Side-chain replacements in a nanobody directed at a DNA-binding protein from Listeriaceae

The site on this target, a DNA-binding protein from Listeriaceae or possibly one domain of it, posed a problem of mixed chemistry. Tryptophan, phenylalanine and tyrosine rings lay among charged side chains, so a binder had to meet greasy and strongly hydrated groups on the same surface. All structures and outcomes described here were computed from models of the interface, and none was measured.

Target sequence: MNEFQVIKTKGEYEPWWFFEDWQSDIEASFTYTEKTEAMTKYLEMARELVGTYPHHAAKKTVLLATWSEDETQYCEECDDDIQTFHGLILFQNGKVYEPTTEEKVLYFSFLEREIEEST

Starting nanobody (VHH) sequence: QVQLVETGGGLVQPGGSLRLSCTASGFTISDYLMRWVRQAPGKGLEWLSGIGALFGFTTYADSVKGRFTISRDNAKNTLYLQMNSLQPDDTAVYFCAASRGGGSPSGVSRRGDDYWGQGTQVTVSS

Computed backbone of the complex, before any changes:
């Protein structure tokens, strides 16, 4: 059985830095049995986030972080402000969805900057 | 009783390679954000690379991208840094660090529950 989830987060970390207790950062979660519906939802929300926030980065295509440098929170342990991130994730059966090469070219090119190169 | 111990530093000629190891005791490295950071003589700390806890994705500073590779072996509780094409500018003390708070790990500043090793010296010289 296929289960797809589109998960929106807000917190101290981009999705690729999450810990196993990351669920406290979830703002919304949408579950689908059909890939097309899940991908459509993911892409709608991703375009909204990228349109809302001036900065974005993605890893593995479907781990998205967006942010504004003006949105921070105080970290007492750090004695400093830290960046707030708005994230979006597409899961298939509890694992990060891996788009096919065709899907990446057709649907996800608007997210592509090589985010392993964080400059 | 938490400890990080870096090994594998030494003297190498320009263009050479080294592999650093960082072995943790007292905690499980896959539960933490693991990083490599260096400090060149007379300079501040420079973040080099990190590996995420949940998904294990790697990230690199532009200065080392393509030359350095971070990895971990969870069975040995050990973090690695493979360093290729070393140049004199890479001469520094290299530290590994573990954190589980304090925000995105790309910076070099102290973060929440950070643990740091003692460092290992890498010298690139003819």
């Amino acid at each position: 059985m296929n289960e797809f989830q589109v998960i929106k987060t807000k917190g101290e970390y981009e999705p690729w830095w999450f810990f196993e207790d990351w669920q406290s950062d979830i703002e919304a979660s949408f579950t689908y049995t059909e890939k097309t519906e899940a991908m459509t939802k993911y892409l709608e929300m991703a375009r909204e986030l990228v349109g809302t926030y001036p900065h974005h980065a993605a890893k593995k295509t479907v781990l998205l972080a967006t942010w504004s440098e003006d949105e921070t929170q105080y970290c007492e342990e750090c004695d400093d402000d830290i960046q707030t991130f708005h994230g979006l994730i597409l899961f298939q059966n509890g694992k990060v969805y891996e788009p096919t090469t065709e899907e990446k070219v057709l649907y996800f090119s608007f997210l592509e900057r090589e985010i392993e190169e964080s400059t | 009783q938490v400890q990080l111990v870096e090994t594998g530093g030494g003297l190498v000629q320009p263009g050479g390679s080294l592999r650093l190891s960082c072995t943790a005791s007292g905690f499980t490295i896959s539960d933490y954000l693991m990083r490599w950071v260096r400090q060149a003589p007379g300079k501040g700390l420079e973040w080099l690379s990190g590996i995420g806890a949940l998904f294990g994705f790697t990230t690199y500073a532009d200065s080392v991208k393509g030359r350095f590779t971070i990895s971990r072996d969870n069975a040995k509780n050990t973090l690695y840094l493979q360093m290729n094409s070393l140049q004199p500018d890479d001469t520094a003390v290299y530290f590994c660090a573990a954190s589980r708070g304090g925000g995105s790990p790309s910076g070099v500043s102290r973060r929440g529950d950070d643990y740091w090793g003692q460092g290992t010296q890498v010298t690139v010289s003819s």

Residues were numbered sequentially along each chain, not by an antibody scheme. In the starting model, all three binding loops (CDR1, CDR2 and CDR3) gathered around the partly helical target segment from Y13 to W22. Each mutant was made from, and compared with, the best design so far, called the template.

(1) P105A replaced a CDR3 proline that rested against target W17. The mutant showed far poorer predicted binding, and the starting design remained the template. It could not be placed reliably on the target, so its contacts were unknown. In this version of the loop, the proline ring may have been needed to stiffen the backbone or cover the tryptophan.

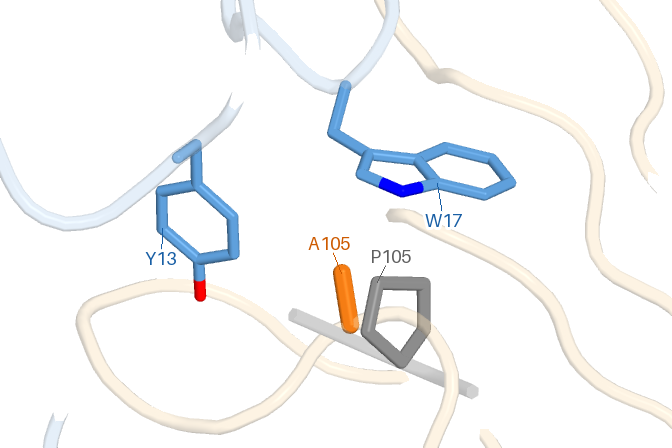
P105A is shown near target Y13 and W17, with the old side chain in gray, the new one in orange and target residues in blue. Dashes in these pictures mark polar contacts in a single prediction; the discussion ignores those that don't recur across predictions.

(2) G52V, L54M and F55I were combined in CDR2. G52 had grazed target W16 and W17. L54 had contacted target F18, F19, E20 and W22, sharing a backbone hydrogen bond with F18, while F55 had lain against target P15, L63, F91 and V96. Relative to the template, these replacements made the nanobody a far poorer predicted binder. No dependable arrangement emerged. Crowding at position 52 and loss of the ring at 55 were both plausible causes, but their effects could not be separated.

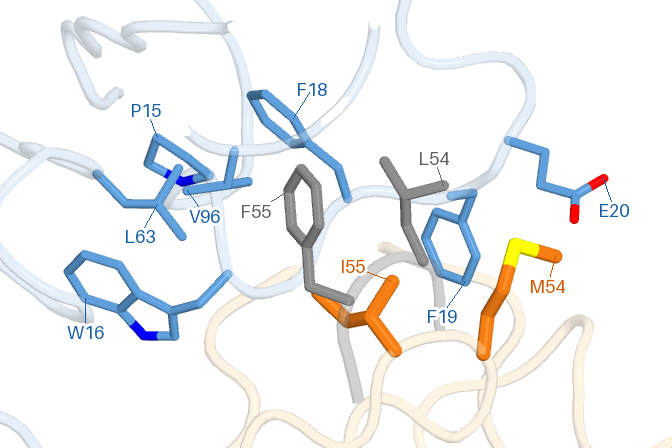
F55I and L54M are laid onto the template's pose beside target P15, W16, F18, F19, E20, L63 and V96.

(3) G52M alone changed the CDR2 glycine that lightly touched target W16 and W17. In the prediction, it seemed to strongly disfavor complex formation relative to the template. The model settled on no clear binding geometry. Together with mutant 2, this suggested that there was little room for a side chain so close to the target's helical tryptophans.

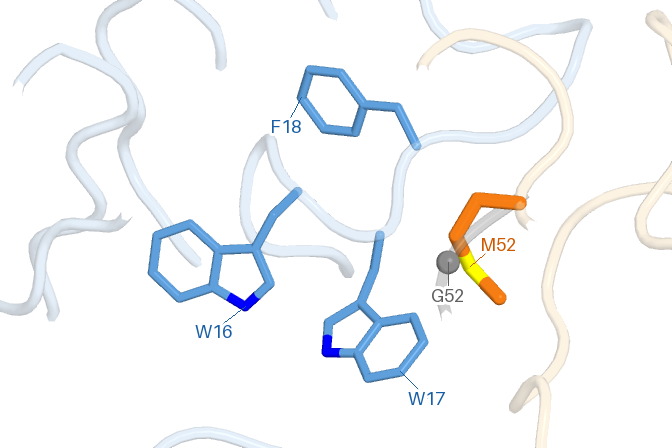
G52M is shown beside target W16, W17 and F18.

(4) G103T replaced a CDR3 glycine whose backbone formed a hydrogen bond to target Y13. The mutant showed poorer computed binding and was not retained. Its position on the target was uncertain. Glycine permits backbone angles that a branched residue resists, so threonine may have distorted the turn that presented this bond.

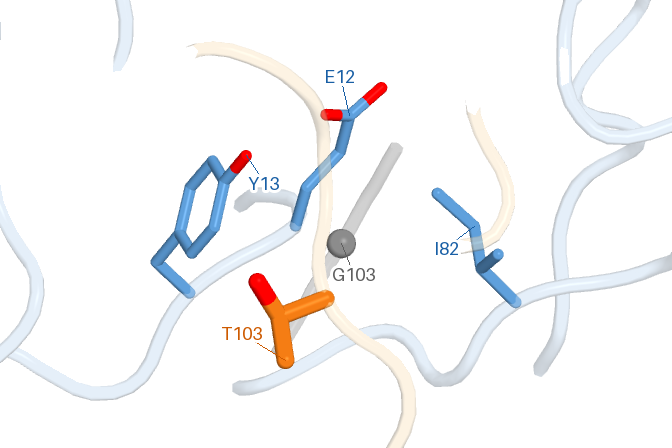
G103T is overlaid on the template's pose with target E12, Y13 and I82.

(5) S99D, G103Y and G107S were introduced together in CDR3. S99 had brushed target F19, G103 had made the backbone bond to target Y13, and G107 had lacked any lasting contact. The set made the nanobody a much poorer predicted binder than the template. No trustworthy contacts could be assigned. Loss of G103 may again have mattered, although a new carboxylate near an acidic surface or the loss of G107 could also have contributed.

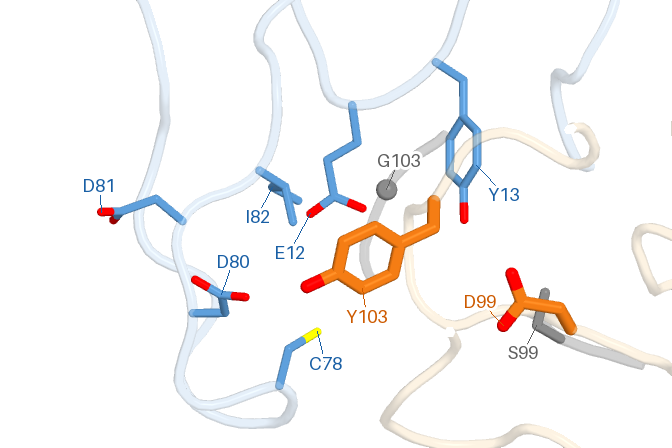
G103Y and S99D are shown with target E12, Y13, C78, D80, D81 and I82.

(6) L33V, A53I and S104Y altered all three loops. L33 had nestled against target Y13, W17 and F19, and A53 against target F19, while S104 had hydrogen-bonded to target E14 and touched target F85. Relative to the template, the combination was predicted to strongly disfavor complex formation. The complex was poorly defined. Shortening one side chain while enlarging the others probably spoiled the fit around the aromatic patch, though no single replacement could be blamed.

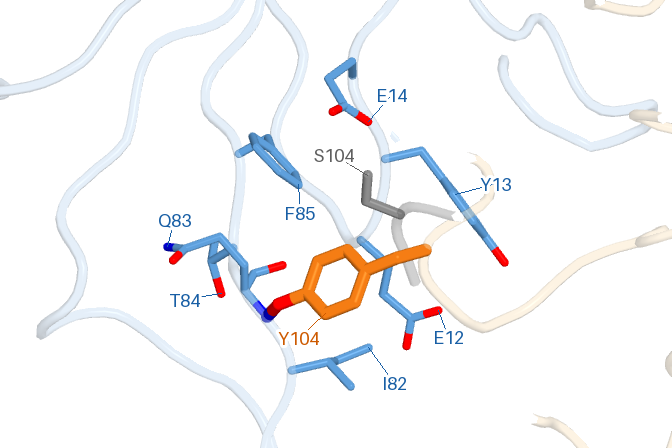
S104Y is shown among target E12, Y13, E14, I82, Q83, T84 and F85.

(7) D31S replaced a CDR1 aspartate that sat close to the similarly charged target E20. The mutant showed far better predicted binding and became the template. S31 made only glancing contact with target F19 and E20. The gain therefore probably came from relief of repulsion between carboxylates, with the small, neutral serine keeping the position polar.

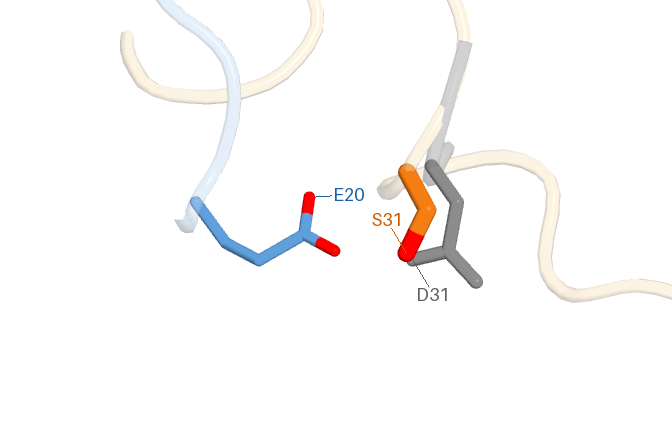
D31S is shown next to target E20.

(8) Y32V changed the neighboring CDR1 tyrosine, which had only marginal contact with target F19. Relative to the new template, it made the nanobody a far poorer binder in the calculation. No reliable placement was obtained. So slight a contact did not explain the loss, and the ring may instead have supported the shape of the nanobody's own loops.

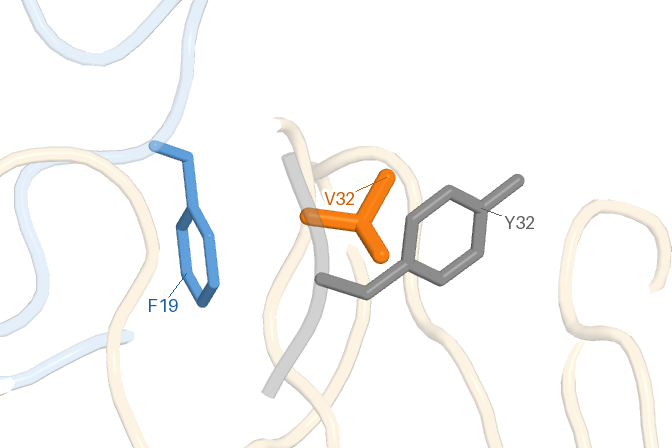
Y32V is shown next to target F19.

(9) F57Y added a hydroxyl to a CDR2 ring that lay against target W16, W17 and K59. In the model, this seemed to strongly disfavor complex formation, and the template kept F57. The mutant's contacts could not be established. A hydroxyl is costly to bury without a partner, and with the rest of this template unchanged, the ring may have been unable to find a suitable position.

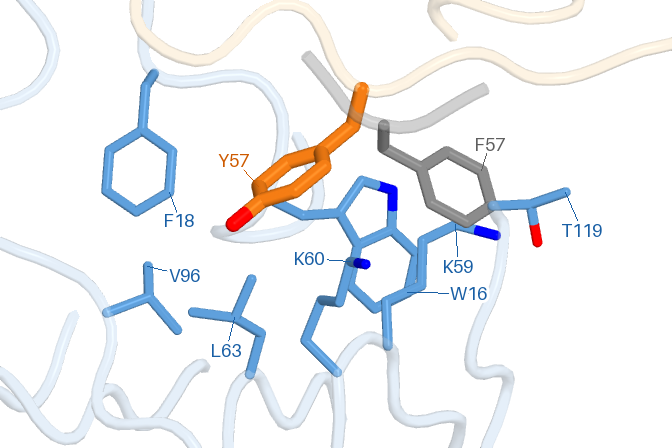
F57Y is shown with target W16, F18, K59, K60, L63, V96 and T119.

(10) A53M, F55W and F57M were combined in CDR2. A53 had touched target F19, and F57 target W16, W17 and K59. F55 had contacted target P15, F18, L63, F91 and V96, with its backbone hydrogen-bonded to target K60. The mutant showed much poorer predicted binding than the template. It adopted no well-defined orientation. Added bulk at 53 and 55 may have overfilled the hydrophobic surface, or the ring at 57 may have been missed.

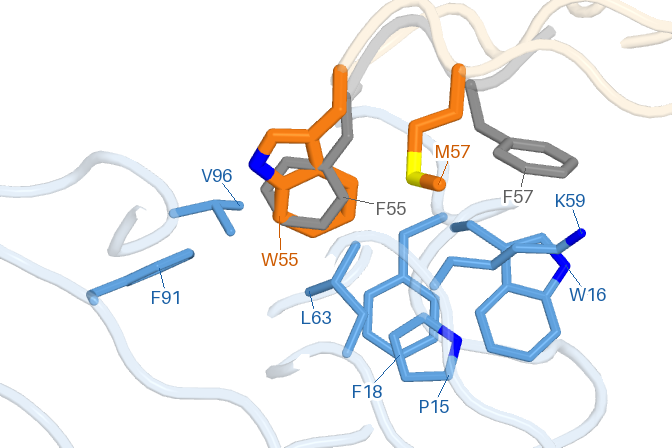
F55W and F57M are shown with target P15, W16, F18, K59, L63, F91 and V96.

(11) S106Y replaced a CDR3 serine that had no persistent contact with the target. Relative to the template, it made the nanobody a far poorer predicted binder. Y106 lay against target W17 and hydrogen-bonded to it, but binder S104 lost its bond to target E14 and its contact with target F85. Binder D113 also no longer approached the like-charged target E77. The loop had apparently rearranged around the tyrosine, at a cost that outweighed the gains in this background.

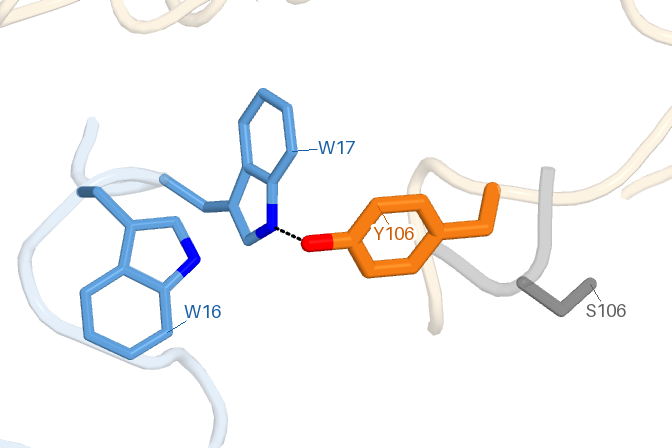
S106Y is shown beside target W16 and W17.

(12) F57Y, P105A and S106Y were then made together. F57 had contacted target W16, W17 and K59, P105 had rested on target W17, and S106 had lacked a steady partner. The combination was predicted to favor complex formation relative to the template, and it was carried forward along with D31S. Y57 met target W16, K59, K60, L63 and V96, A105 touched target Y13 and W17, and Y106 both contacted and hydrogen-bonded to target W17. Binder T58 gained a backbone bond to target K59. Binder F55 lost contact with target F18, and binder G101 and S104 lost their bonds to target Y13 and E14, respectively. Each replacement had fared far worse alone, although P105A had been tested before D31S. They therefore appeared to depend on one another, perhaps because removing the proline let both tyrosines settle around the target's tryptophans.

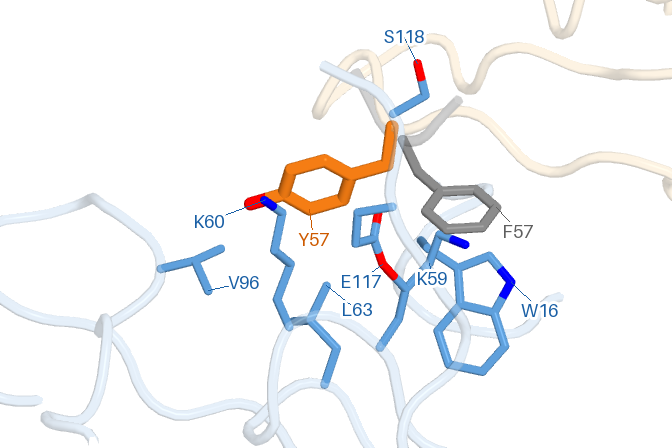
F57Y is shown with target W16, K59, K60, L63, V96, E117 and S118.

(13) R100N changed a CDR3 arginine that, in this template, only skimmed target F19 and D21. The mutant showed far poorer computed binding. N100 kept no stable contact, and the nanobody shifted, so that its L54 left target F19 and W22 and its F55 left target P15. The arginine had formed a salt bridge with target D21 in the starting model, and its reach and positive charge may have helped to orient the whole interface.

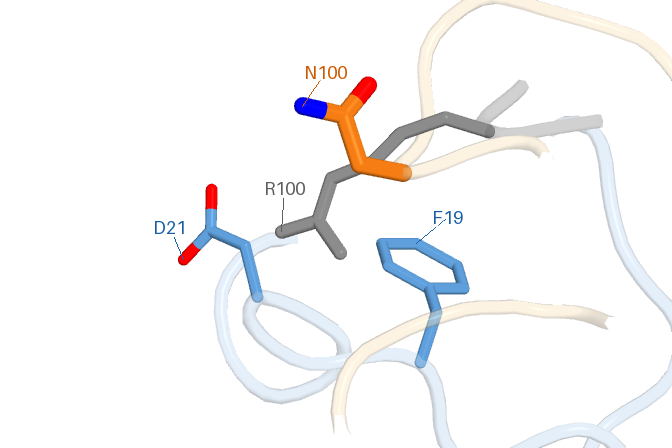
R100N is shown near target F19 and D21.

(14) A53S, F55L and A105P altered CDR2 and restored the CDR3 proline. A53 had adjoined target F19, F55 had covered target P15, F91 and V96, and A105 had touched target Y13 and W17. The replacements made the nanobody a much poorer predicted binder than the template. No credible complex resulted. Possible causes, none of them isolated, were a hydroxyl against target F19, less hydrophobic surface at 55, and a proline that ill suited binder Y106.

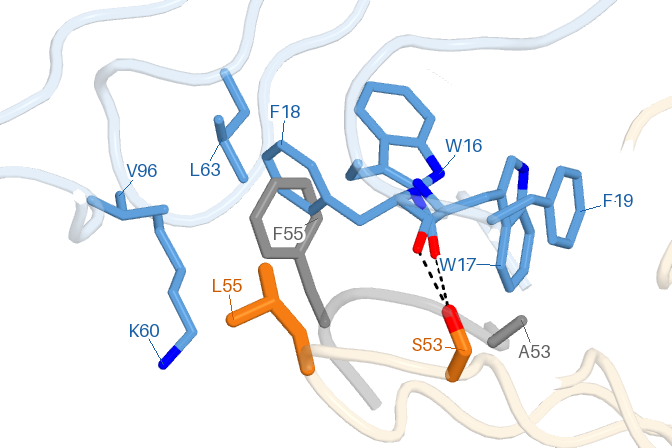
F55L and A53S are shown with target W16, W17, F18, F19, K60, L63 and V96.

(15) L54R replaced the CDR2 leucine that sat against target F18, F19 and W22 and shared a backbone hydrogen bond with F18. As modelled, it seemed to strongly disfavor complex formation relative to the template. R54 kept both interactions with target F18 and bonded to the backbone of target G94, but no longer covered target F19 or W22. Binder A53 gained a backbone bond with target W17. Binder F55 and Y57 picked up target F18 while losing target P15 and K59, respectively, and binder Y106 lost its bond to target W17. The new contacts apparently could not compensate for uncovering the aromatic cluster.

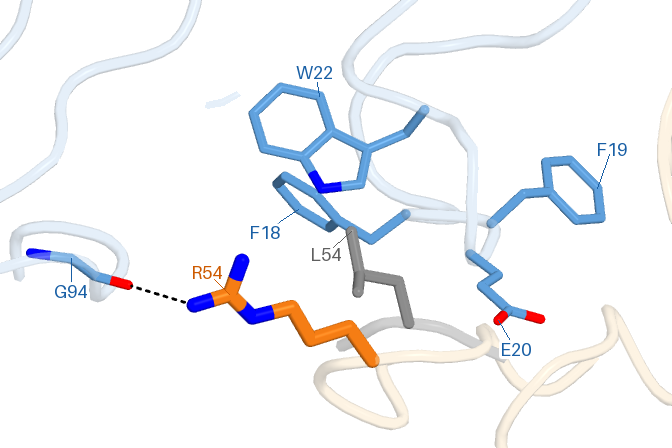
L54R is shown with target F18, F19, E20, W22 and G94.

(16) L54F replaced the same leucine, which contacted target F18, F19 and W22. The mutant showed better predicted binding and became the template. F54 preserved those contacts and the backbone bond with target F18, and it also reached target E20. A broad, uncharged ring probably covered the aromatic cluster more fully than leucine, without the cost of burying a charge such as arginine's.

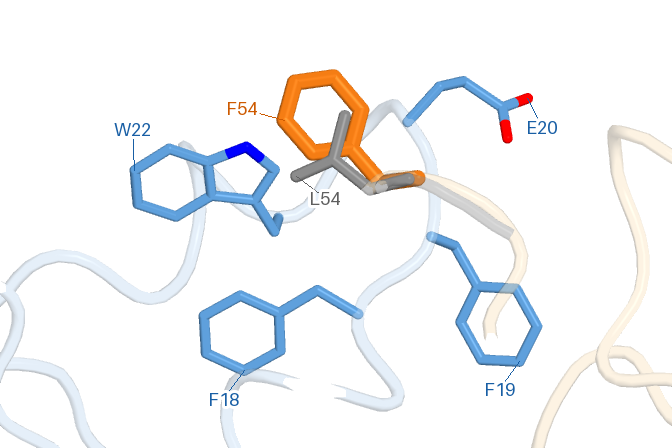
L54F is shown with target F18, F19, E20 and W22.

Mutant 16 was the best design overall. It carried D31S, L54F, F57Y, P105A and S106Y, had a confidently modelled interface, and was predicted to bind far better than the starting nanobody.

Final sequence: QVQLVETGGGLVQPGGSLRLSCTASGFTISSYLMRWVRQAPGKGLEWLSGIGAFFGYTTYADSVKGRFTISRDNAKNTLYLQMNSLQPDDTAVYFCAASRGGGSAYGVSRRGDDYWGQGTQVTVSS

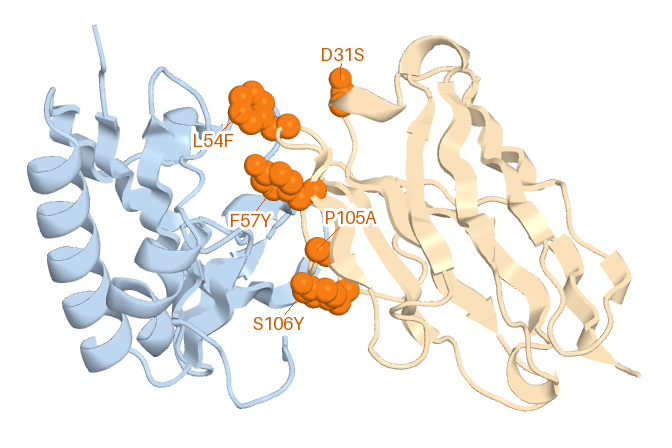
The whole final complex is shown with the target in pale blue, the binder in pale orange and the side chains that differ from the start as orange spheres.

Taken together, the predictions favored close nonpolar coverage of the target's aromatic segment, led by CDR2. Phenylalanine suited binder position 54, against target F18, F19 and W22, and was retained at 55, against target P15, F91 and V96. Binder L33 and A53 completed the cover of target F19, although they, like F55, were only varied in combinations. Binder Y57, A105 and Y106 were favored as a set around target W16 and W17, with binder W47 and T59 also touching W17.

At the acidic edge, the models preferred a neutral serine at binder position 31 and arginine at 100. In the final complex, binder R100 formed a salt bridge with target E20, and the unvaried binder R111 formed another with target D80. The predictions also favored keeping the binder's glycines at 52 and 103 and its tyrosine at 32. They argued against a negative charge facing target E20, an arginine at binder position 54, and any one of the coupled replacements at 57, 105 and 106 made alone.